# Reshaping a minibinder along the strands of LptC

The target was LptC from Spirochaetales, a periplasmic protein of the lipopolysaccharide export machinery.

Target sequence: MSKKLLGMVLASLFFVACSLSPEQAALVRSVELPDLVLTNATYVLDRGEDTPLTVVAGQIALYDQSHTGVVSDLTFSQKDAQGTLVLQGSADAATVDLQSYDAQLQGAVSVEKIDQNFLIEAEHLRWLHDSEMLVSEEQTEVTVTYEGNKRVRGIGLRADLATSIVTFEQVLEGVVLL

Starting minibinder: NDIDVDVEADKKNLAAIFKILQKIPTTILMNEKPPDDPDVNSLFLQVGPDYLLTITVKKLSDDDVEATAILTKLPPQ

Co-folded model of the target and the binder:
Amino acid sequence: MSKKLLGMVLASLFFVACSLSPEQAALVRSVELPDLVLTNATYVLDRGEDTPLTVVAGQIALYDQSHTGVVSDLTFSQKDAQGTLVLQGSADAATVDLQSYDAQLQGAVSVEKIDQNFLIEAEHLRWLHDSEMLVSEEQTEVTVTYEGNKRVRGIGLRADLATSIVTFEQVLEGVVLL
Amino acid sequence: NDIDVDVEADKKNLAAIFKILQKIPTTILMNEKPPDDPDVNSLFLQVGPDYLLTITVKKLSDDDVEATAILTKLPPQ
């Protein structure tokens, strides 16, 4: 029993301690390296004035020189002061400016304002932290689902999450389901 | 002048309406009270400062659904 368990632990440790070939090592030297890498991490972002945002990620890489966090395979959530979940979402990746907390979300982006019952989905979105605004680029198609049964697809999204005002520069499609 | 447009519940007709209204900032009107009738659902869109677009779906029977889209010109304010 103990020999088989020890073998499994050692195999997992070898898997984590990947060796590099000379070509891979040379490529690593030519790129900016992160100052901290966390795997399977939970990060709590507390700005003091709002309830904390909890981020769960496959990887978080911090770059001190550029003041940048690069996050992979993330989910995020926020509770109100009563402990009720009011915001949740996911993305394949995010790049966060660690000074402003503005973020770029990319890949299967989903943001749900649970307390206002709407869901925003797009391939990429930008978070503007000081204004609490989600925005898209002009050509990015965004789908907003309200109450699970009203769906609007458009371009040029501006969604104010503080006021729940959701505006498109142009609507492409509106669908109402029973 | 009020503009009222009734359309069938199909994607092609609704797409044509949105194509005519292109490049007008449009806000989803939320916080409307839920309808009292579970067979009825509505989406309210403010299209620029001047127009309200109301899309309503109503179940008439198990096999029949009615959809309407009404574009209403709001009074100047």

The site lay mostly on LptC's C-terminal strands. It included a hydrophobic patch around Phe118, Val144, Tyr146, Val152 and Val166, and the stretch from Thr167 to Leu178. The binder had 77 residues, so every residue numbered above 100 here belongs to the target.

Each round applied several changes to the parent, the best design at that point. All structures and binding effects were computed, and confirming them would take experiments.

## The central contacts

Round 1 tried Phe18Met+Lys23Arg+Leu45Lys. Phe18 lay against target residues Val171 through Gly174, while Lys23 grazed Glu169 and Gln170, and Leu45 grazed Val152. Considered together, these changes greatly worsened predicted binding. No reliable complex emerged, perhaps because they removed an aromatic ring and put a charge near a valine.

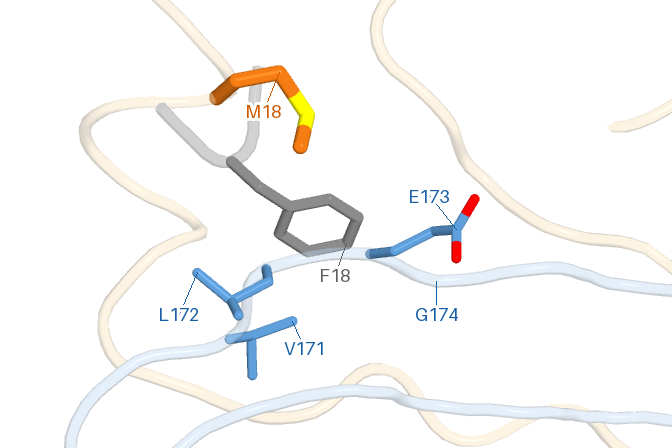
Phe18Met overlaid on the parent's pose near target Val171 to Gly174, with the old side chain gray, the new one orange and target residues blue. These views use one predicted model apiece and draw its polar contacts as dashes; only those that persist from model to model count as bonds in the text.

Round 2 made Thr26Val+Asp39Asn+Asn41Ser. Thr26 paired its backbone with Phe168 and touched Val171, Asp39 brushed Leu178, and Asn41 hydrogen-bonded to Asn149, Lys150 and Leu177. The resulting complex was predicted to be looser than the parent's. Its geometry was uncertain, but serine may be too short to reproduce asparagine's bonds.

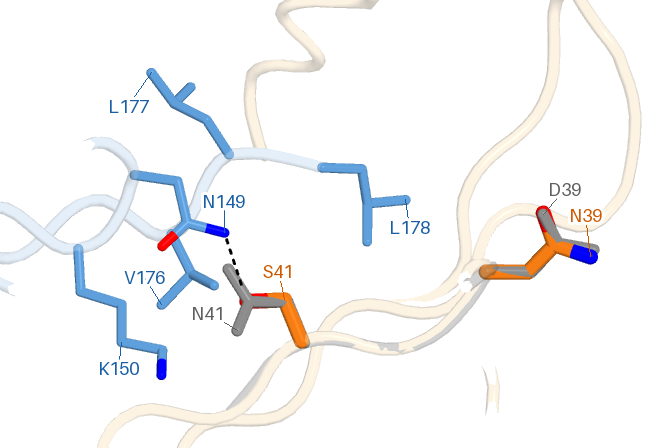
Asn41Ser and Asp39Asn with target Asn149, Lys150 and Val176 to Leu178.

Round 3 introduced Ile28Tyr+Leu43Asn. Ile28 rested on Val144 and Val152, and Leu43 on Lys150, Val152 and Val176. Computed affinity afterward was sharply reduced. The binder could not be placed with confidence. A bulky ring and a polar amide may fit poorly where aliphatic side chains had met valines.

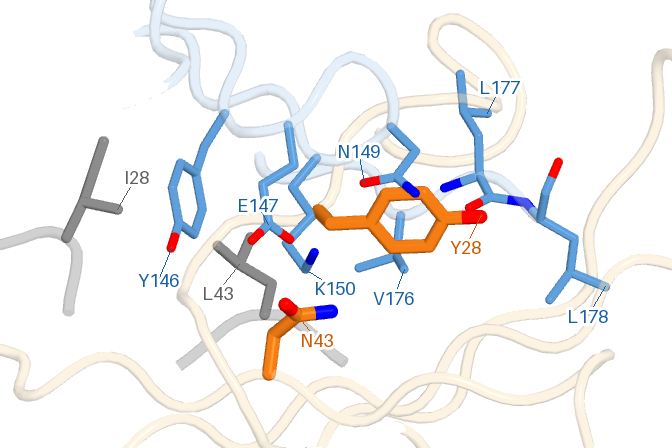
Ile28Tyr+Leu43Asn overlaid on the parent's pose near target Tyr146, Lys150 and Val176.

Round 4 tested Ile28Gln+Asp39Ile+Ser42Met, altering the same isoleucine, Asp39 beside Leu178, and Ser42 on the fringe of Lys150 and Val176. Taken on its own, this variant was predicted to bind far less tightly. It had no dependable pose, and polar glutamine on the hydrophobic patch is one plausible cause.

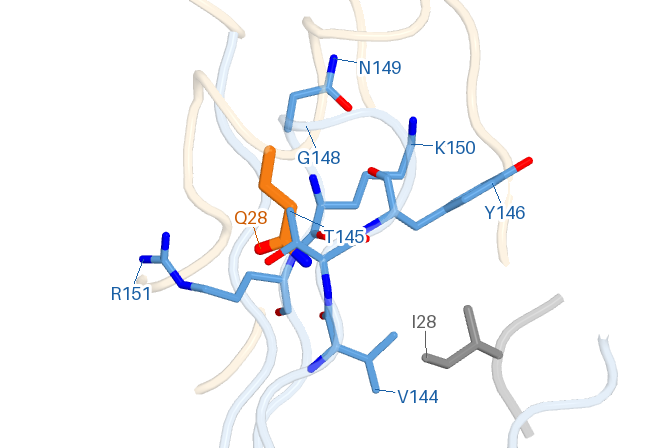
Ile28Gln overlaid on the parent's pose near target Val144, Tyr146 and Lys150.

## Around the binder's sheet

Round 5 made Phe44Tyr+Ile70Thr, at two strand positions without steady target contact. For the modelled complex, the pair was affinity-enhancing, and the variant became the parent. Neither new residue held a steady contact either, so the interface does not explain the gain.

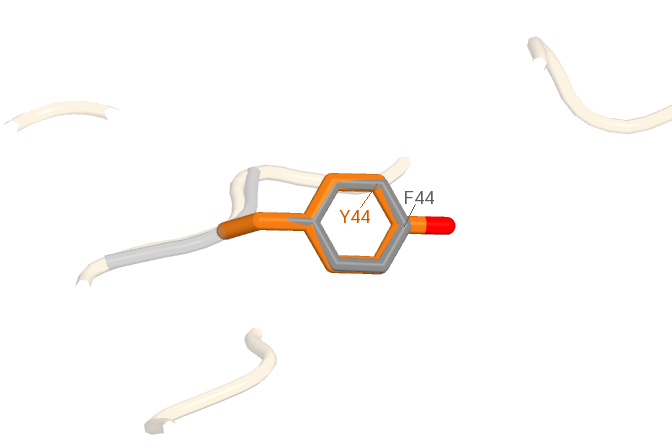
Phe44Tyr, with no target residue close enough to draw.

Round 6 tried Phe18Thr+Val57Trp. Phe18 covered Val171 through Gly174, and Val57 leaned on Val176 and Leu178. Considered as a pair, the changes made predicted binding much worse. With no trustworthy structure, the reason is a guess: threonine may leave a gap, or tryptophan may crowd the target.

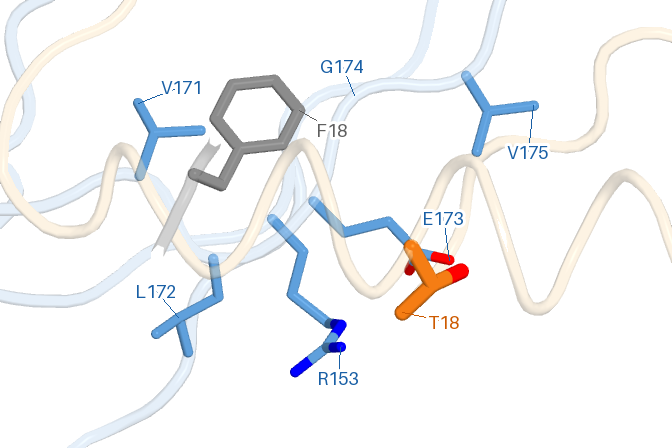
Phe18Thr overlaid on the parent's pose near target Arg153 and Val171 to Val175.

Round 7 combined Phe18Leu+Met30Asn+Ile55Leu. Besides the ring next to Val171, this replaced Met30, nestled against Phe118, Tyr146 and Val166, and Ile55, which touched Val176. The complex was expected to be far looser, and its arrangement was unresolved. Short, polar asparagine seems a poor substitute for methionine among aromatic rings, though either leucine could have contributed.

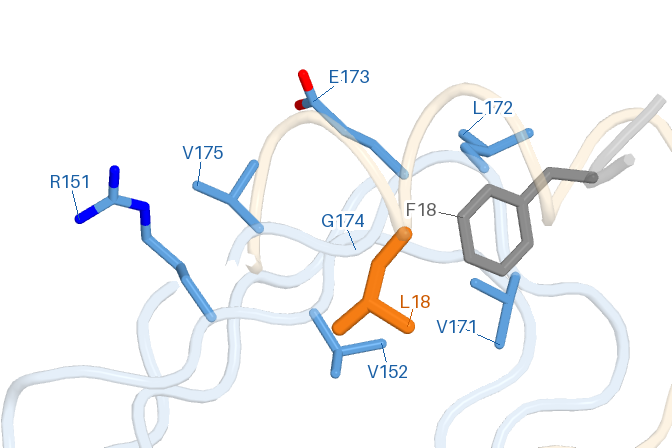
Phe18Leu overlaid on the parent's pose near target Val152 and Val171 to Val175.

## Toward the target's C-terminus

Round 8 brought Lys23Gln+Asp39Ile+Lys58Pro. Lys23 only skimmed Glu169 and Gln170, as the other two did Leu178. Predicted affinity was greatly reduced, with no convincing pose. Such faint contacts explain little, but proline lacks a backbone NH and may have disrupted the binder's own strand.

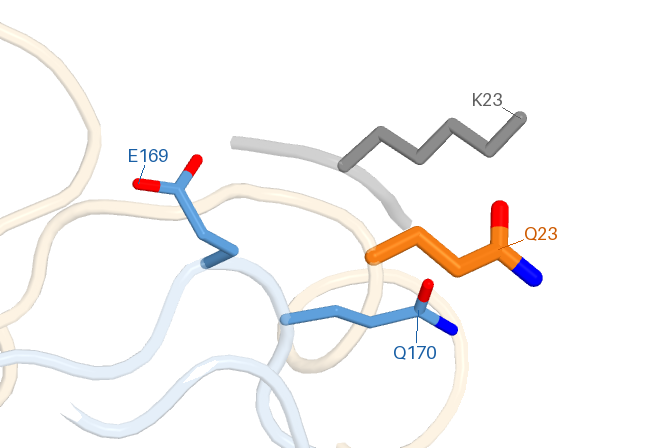
Lys23Gln overlaid on the parent's pose near target Glu169 and Gln170.

Round 9 tested Leu14Lys+Asn31Asp+Glu32Lys. Leu14 grazed Gly174, Asn31's backbone hydrogen-bonded to Tyr146, and Glu32 had no lasting contact. Taken on its own, this variant was predicted to bind far more tightly, and it became the parent.

Lys14 now lay against Leu178 and shared a backbone hydrogen bond with it. Along the same strand, Ala15 met Leu177, Ala16 paired with Val176's backbone, and Ile17 touched Glu173. Phe18 gave up Val171, Leu172 and Glu173 but stayed on Gly174. Asp31 and Lys32 made no steady contact. The strand apparently realigned to pair with the target out to its last residue, which could explain the gain, although no single change can be credited.

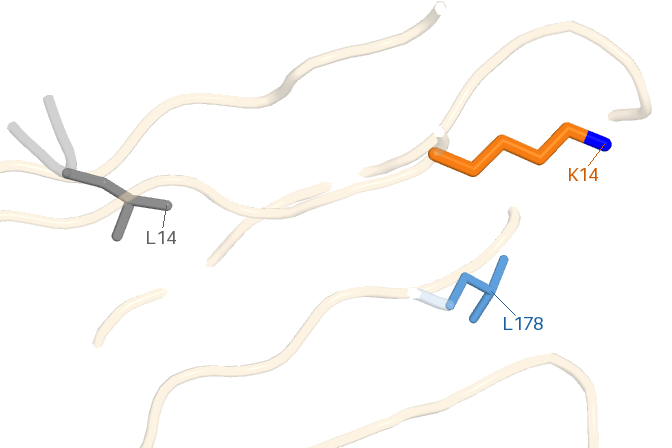
Leu14Lys beside target Leu178, with the old binder overlaid on the new pose.

## The paired strands and nearby loops

Round 10 made Ala16Tyr+Ile20Lys. Ala16 was backbone-bonded to Val176, and Ile20 rested on Val171. In the computed complex, the pair was strongly affinity-reducing. Tyr16 kept its bond and Lys20 traded the Val171 contact for a backbone bond to Leu172. Phe18 regained some packing, but Ala15, Ile17 and Lys59 lost theirs. Added bulk or charge may have unsettled the strand.

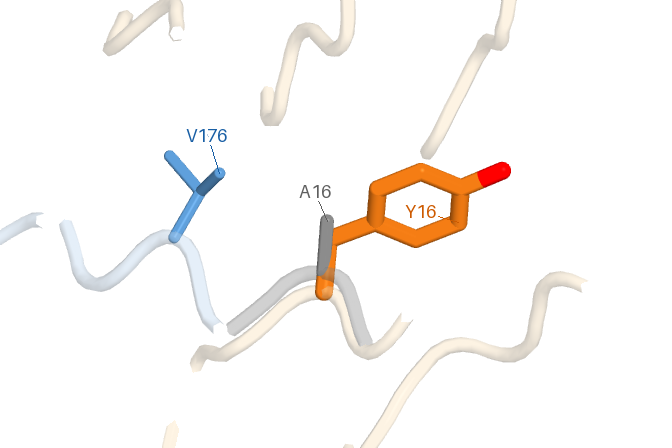
Ala16Tyr beside target Val176.

Round 11 tried Phe18His+Ser42Asn. Phe18 lay over Gly174 and paired with its backbone, while Ser42 brushed Lys150 and Val176. Considered together, the changes worsened predicted binding. His18 kept those contacts and added a hydrogen bond to Gly174, and Asn42 stayed peripheral. Leu43 gained Val152, while Lys59 lost Leu178. The extra bond may not have repaid the cost of shielding a more polar ring from water.

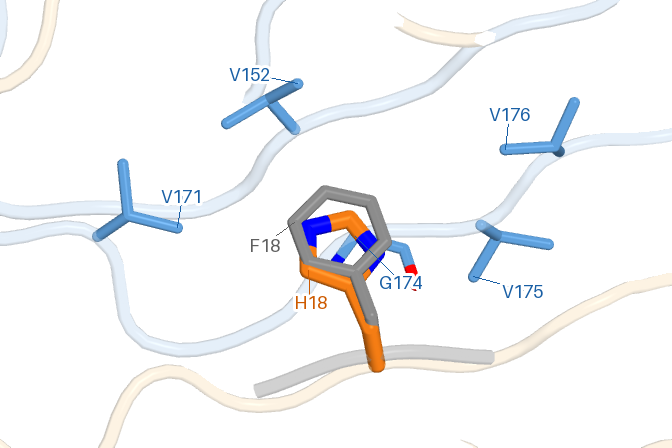
Phe18His with target Val152, Val171, Gly174 and Val176.

Round 12 combined Ile17Leu+Ile20Glu+Pro25Leu. Ile17 touched Glu173, Ile20 sat on Val171, and Pro25 skimmed Phe168 and Glu169. The complex was predicted to be much looser and had no reliable geometry. As in round 10, a charge at position 20 may have suited Val171 poorly. Losing proline could also have slackened the loop.

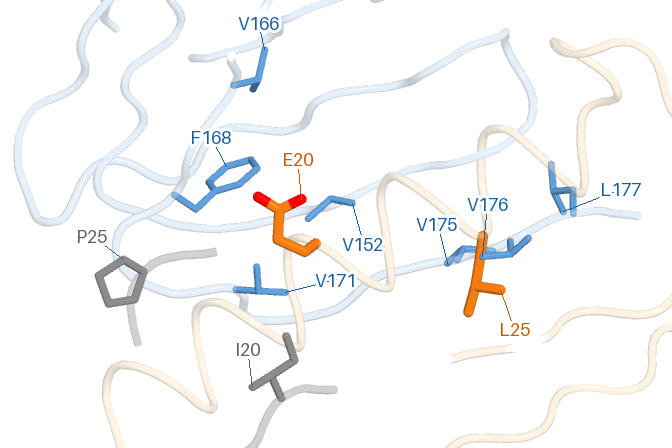
Pro25Leu and Ile20Glu overlaid on the parent's pose near target Val166, Phe168 and Val171.

Round 13 introduced Gln22Ser+Lys23Val+Thr27Ile. Gln22 grazed Gln170, Lys23 lay against it, and Thr27 hydrogen-bonded to Thr167. Modelled affinity fell steeply. Ser22 and Val23 made no steady contact, while Ile27 lost the Thr167 bond and took over Thr26's contacts with Phe168 and Val171. This suggests a local slip of one residue into a less favorable alignment.

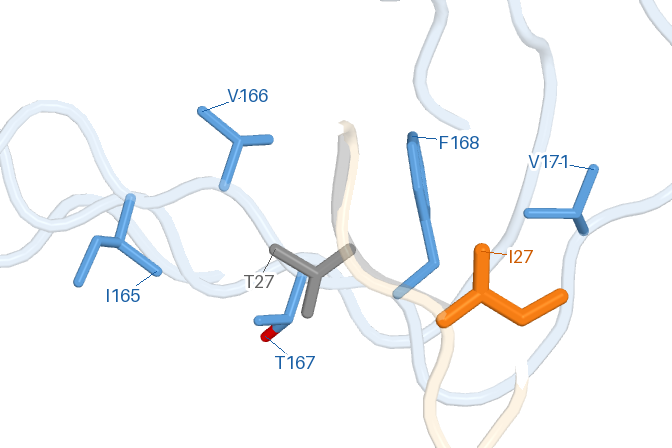
Thr27Ile with target Thr167, Phe168 and Val171.

Round 14 tested Ala16Phe+Pro38Gly. Ala16 paired with Val176, and Pro38 lightly touched Leu178. Taken on its own, the variant was expected to bind less tightly. Both contacts survived, Ile17 gained Val175 and Asn41 bonded to Asn149, but Ala15 lost Leu177. That loss also accompanied tyrosine at position 16, hinting that a large ring there disturbs its neighbors.

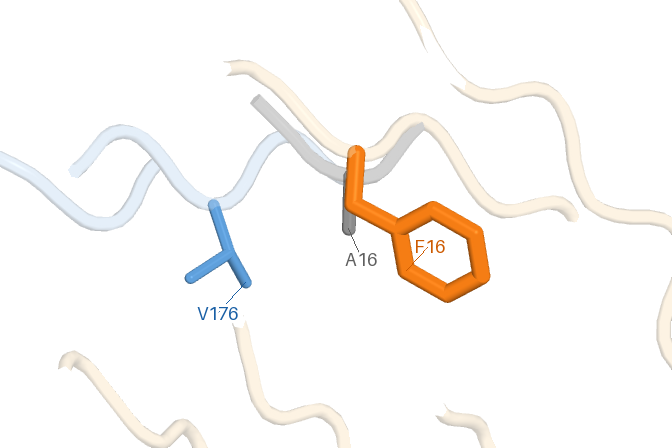
Ala16Phe beside target Val176.

Round 15 made Ala16His+Phe18Trp+Leu43Asn. Ala16 and Phe18 paired with Val176 and Gly174 respectively, and Leu43 leaned on Lys150 and Val176. For the modelled complex, the set was strongly affinity-reducing. Both backbone bonds held, Trp18 reached Val152 and Val171, and Asn43 bonded to Tyr146. However, Lys14 let go of Leu178 and Ile20 left Val171. Fraying at the strand's end may have outweighed the new contacts.

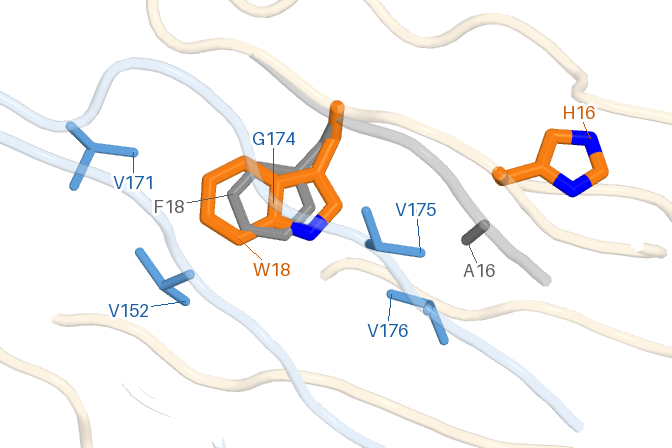
Phe18Trp and Ala16His with target Val152, Val171, Gly174 and Val176.

## The whole interface

The best design came from round 9 and carried Leu14Lys+Asn31Asp+Glu32Lys+Phe44Tyr+Ile70Thr. It was predicted to bind far better than the starting design, with a confidently modelled interface.

Final sequence: NDIDVDVEADKKNKAAIFKILQKIPTTILMDKKPPDDPDVNSLYLQVGPDYLLTITVKKLSDDDVEATATLTKLPPQ

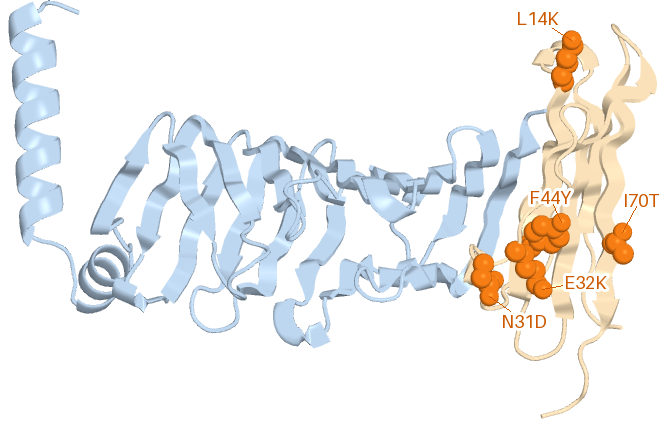
The final complex, with the target pale blue, the binder pale orange and side chains that differ from the start as orange spheres.

The predictions favor a binder that pairs backbones with two stretches of LptC. Binder positions 14, 16 and 18 met Leu178, Val176 and Gly174, while 26 and 28 met Phe168 and Val166. Because changes always came in groups, side-chain preferences remain inferences.

The favored pattern has lysine at 14, alongside Asp31 and Lys32, with small alanine at 16 and phenylalanine at 18. Hydrophobic Ile20, Ile28, Met30, Leu43, Ile55 and Val57 cover the target's valines and aromatic rings, while polar Thr27 and Asn41 supply hydrogen bonds. The predictions argue against rings at 16, charges at 20, polar replacements at 28, 30 or 43, and proline within a strand. Above all, they favor keeping the pairing and its hydrophobic packing intact out to Leu178.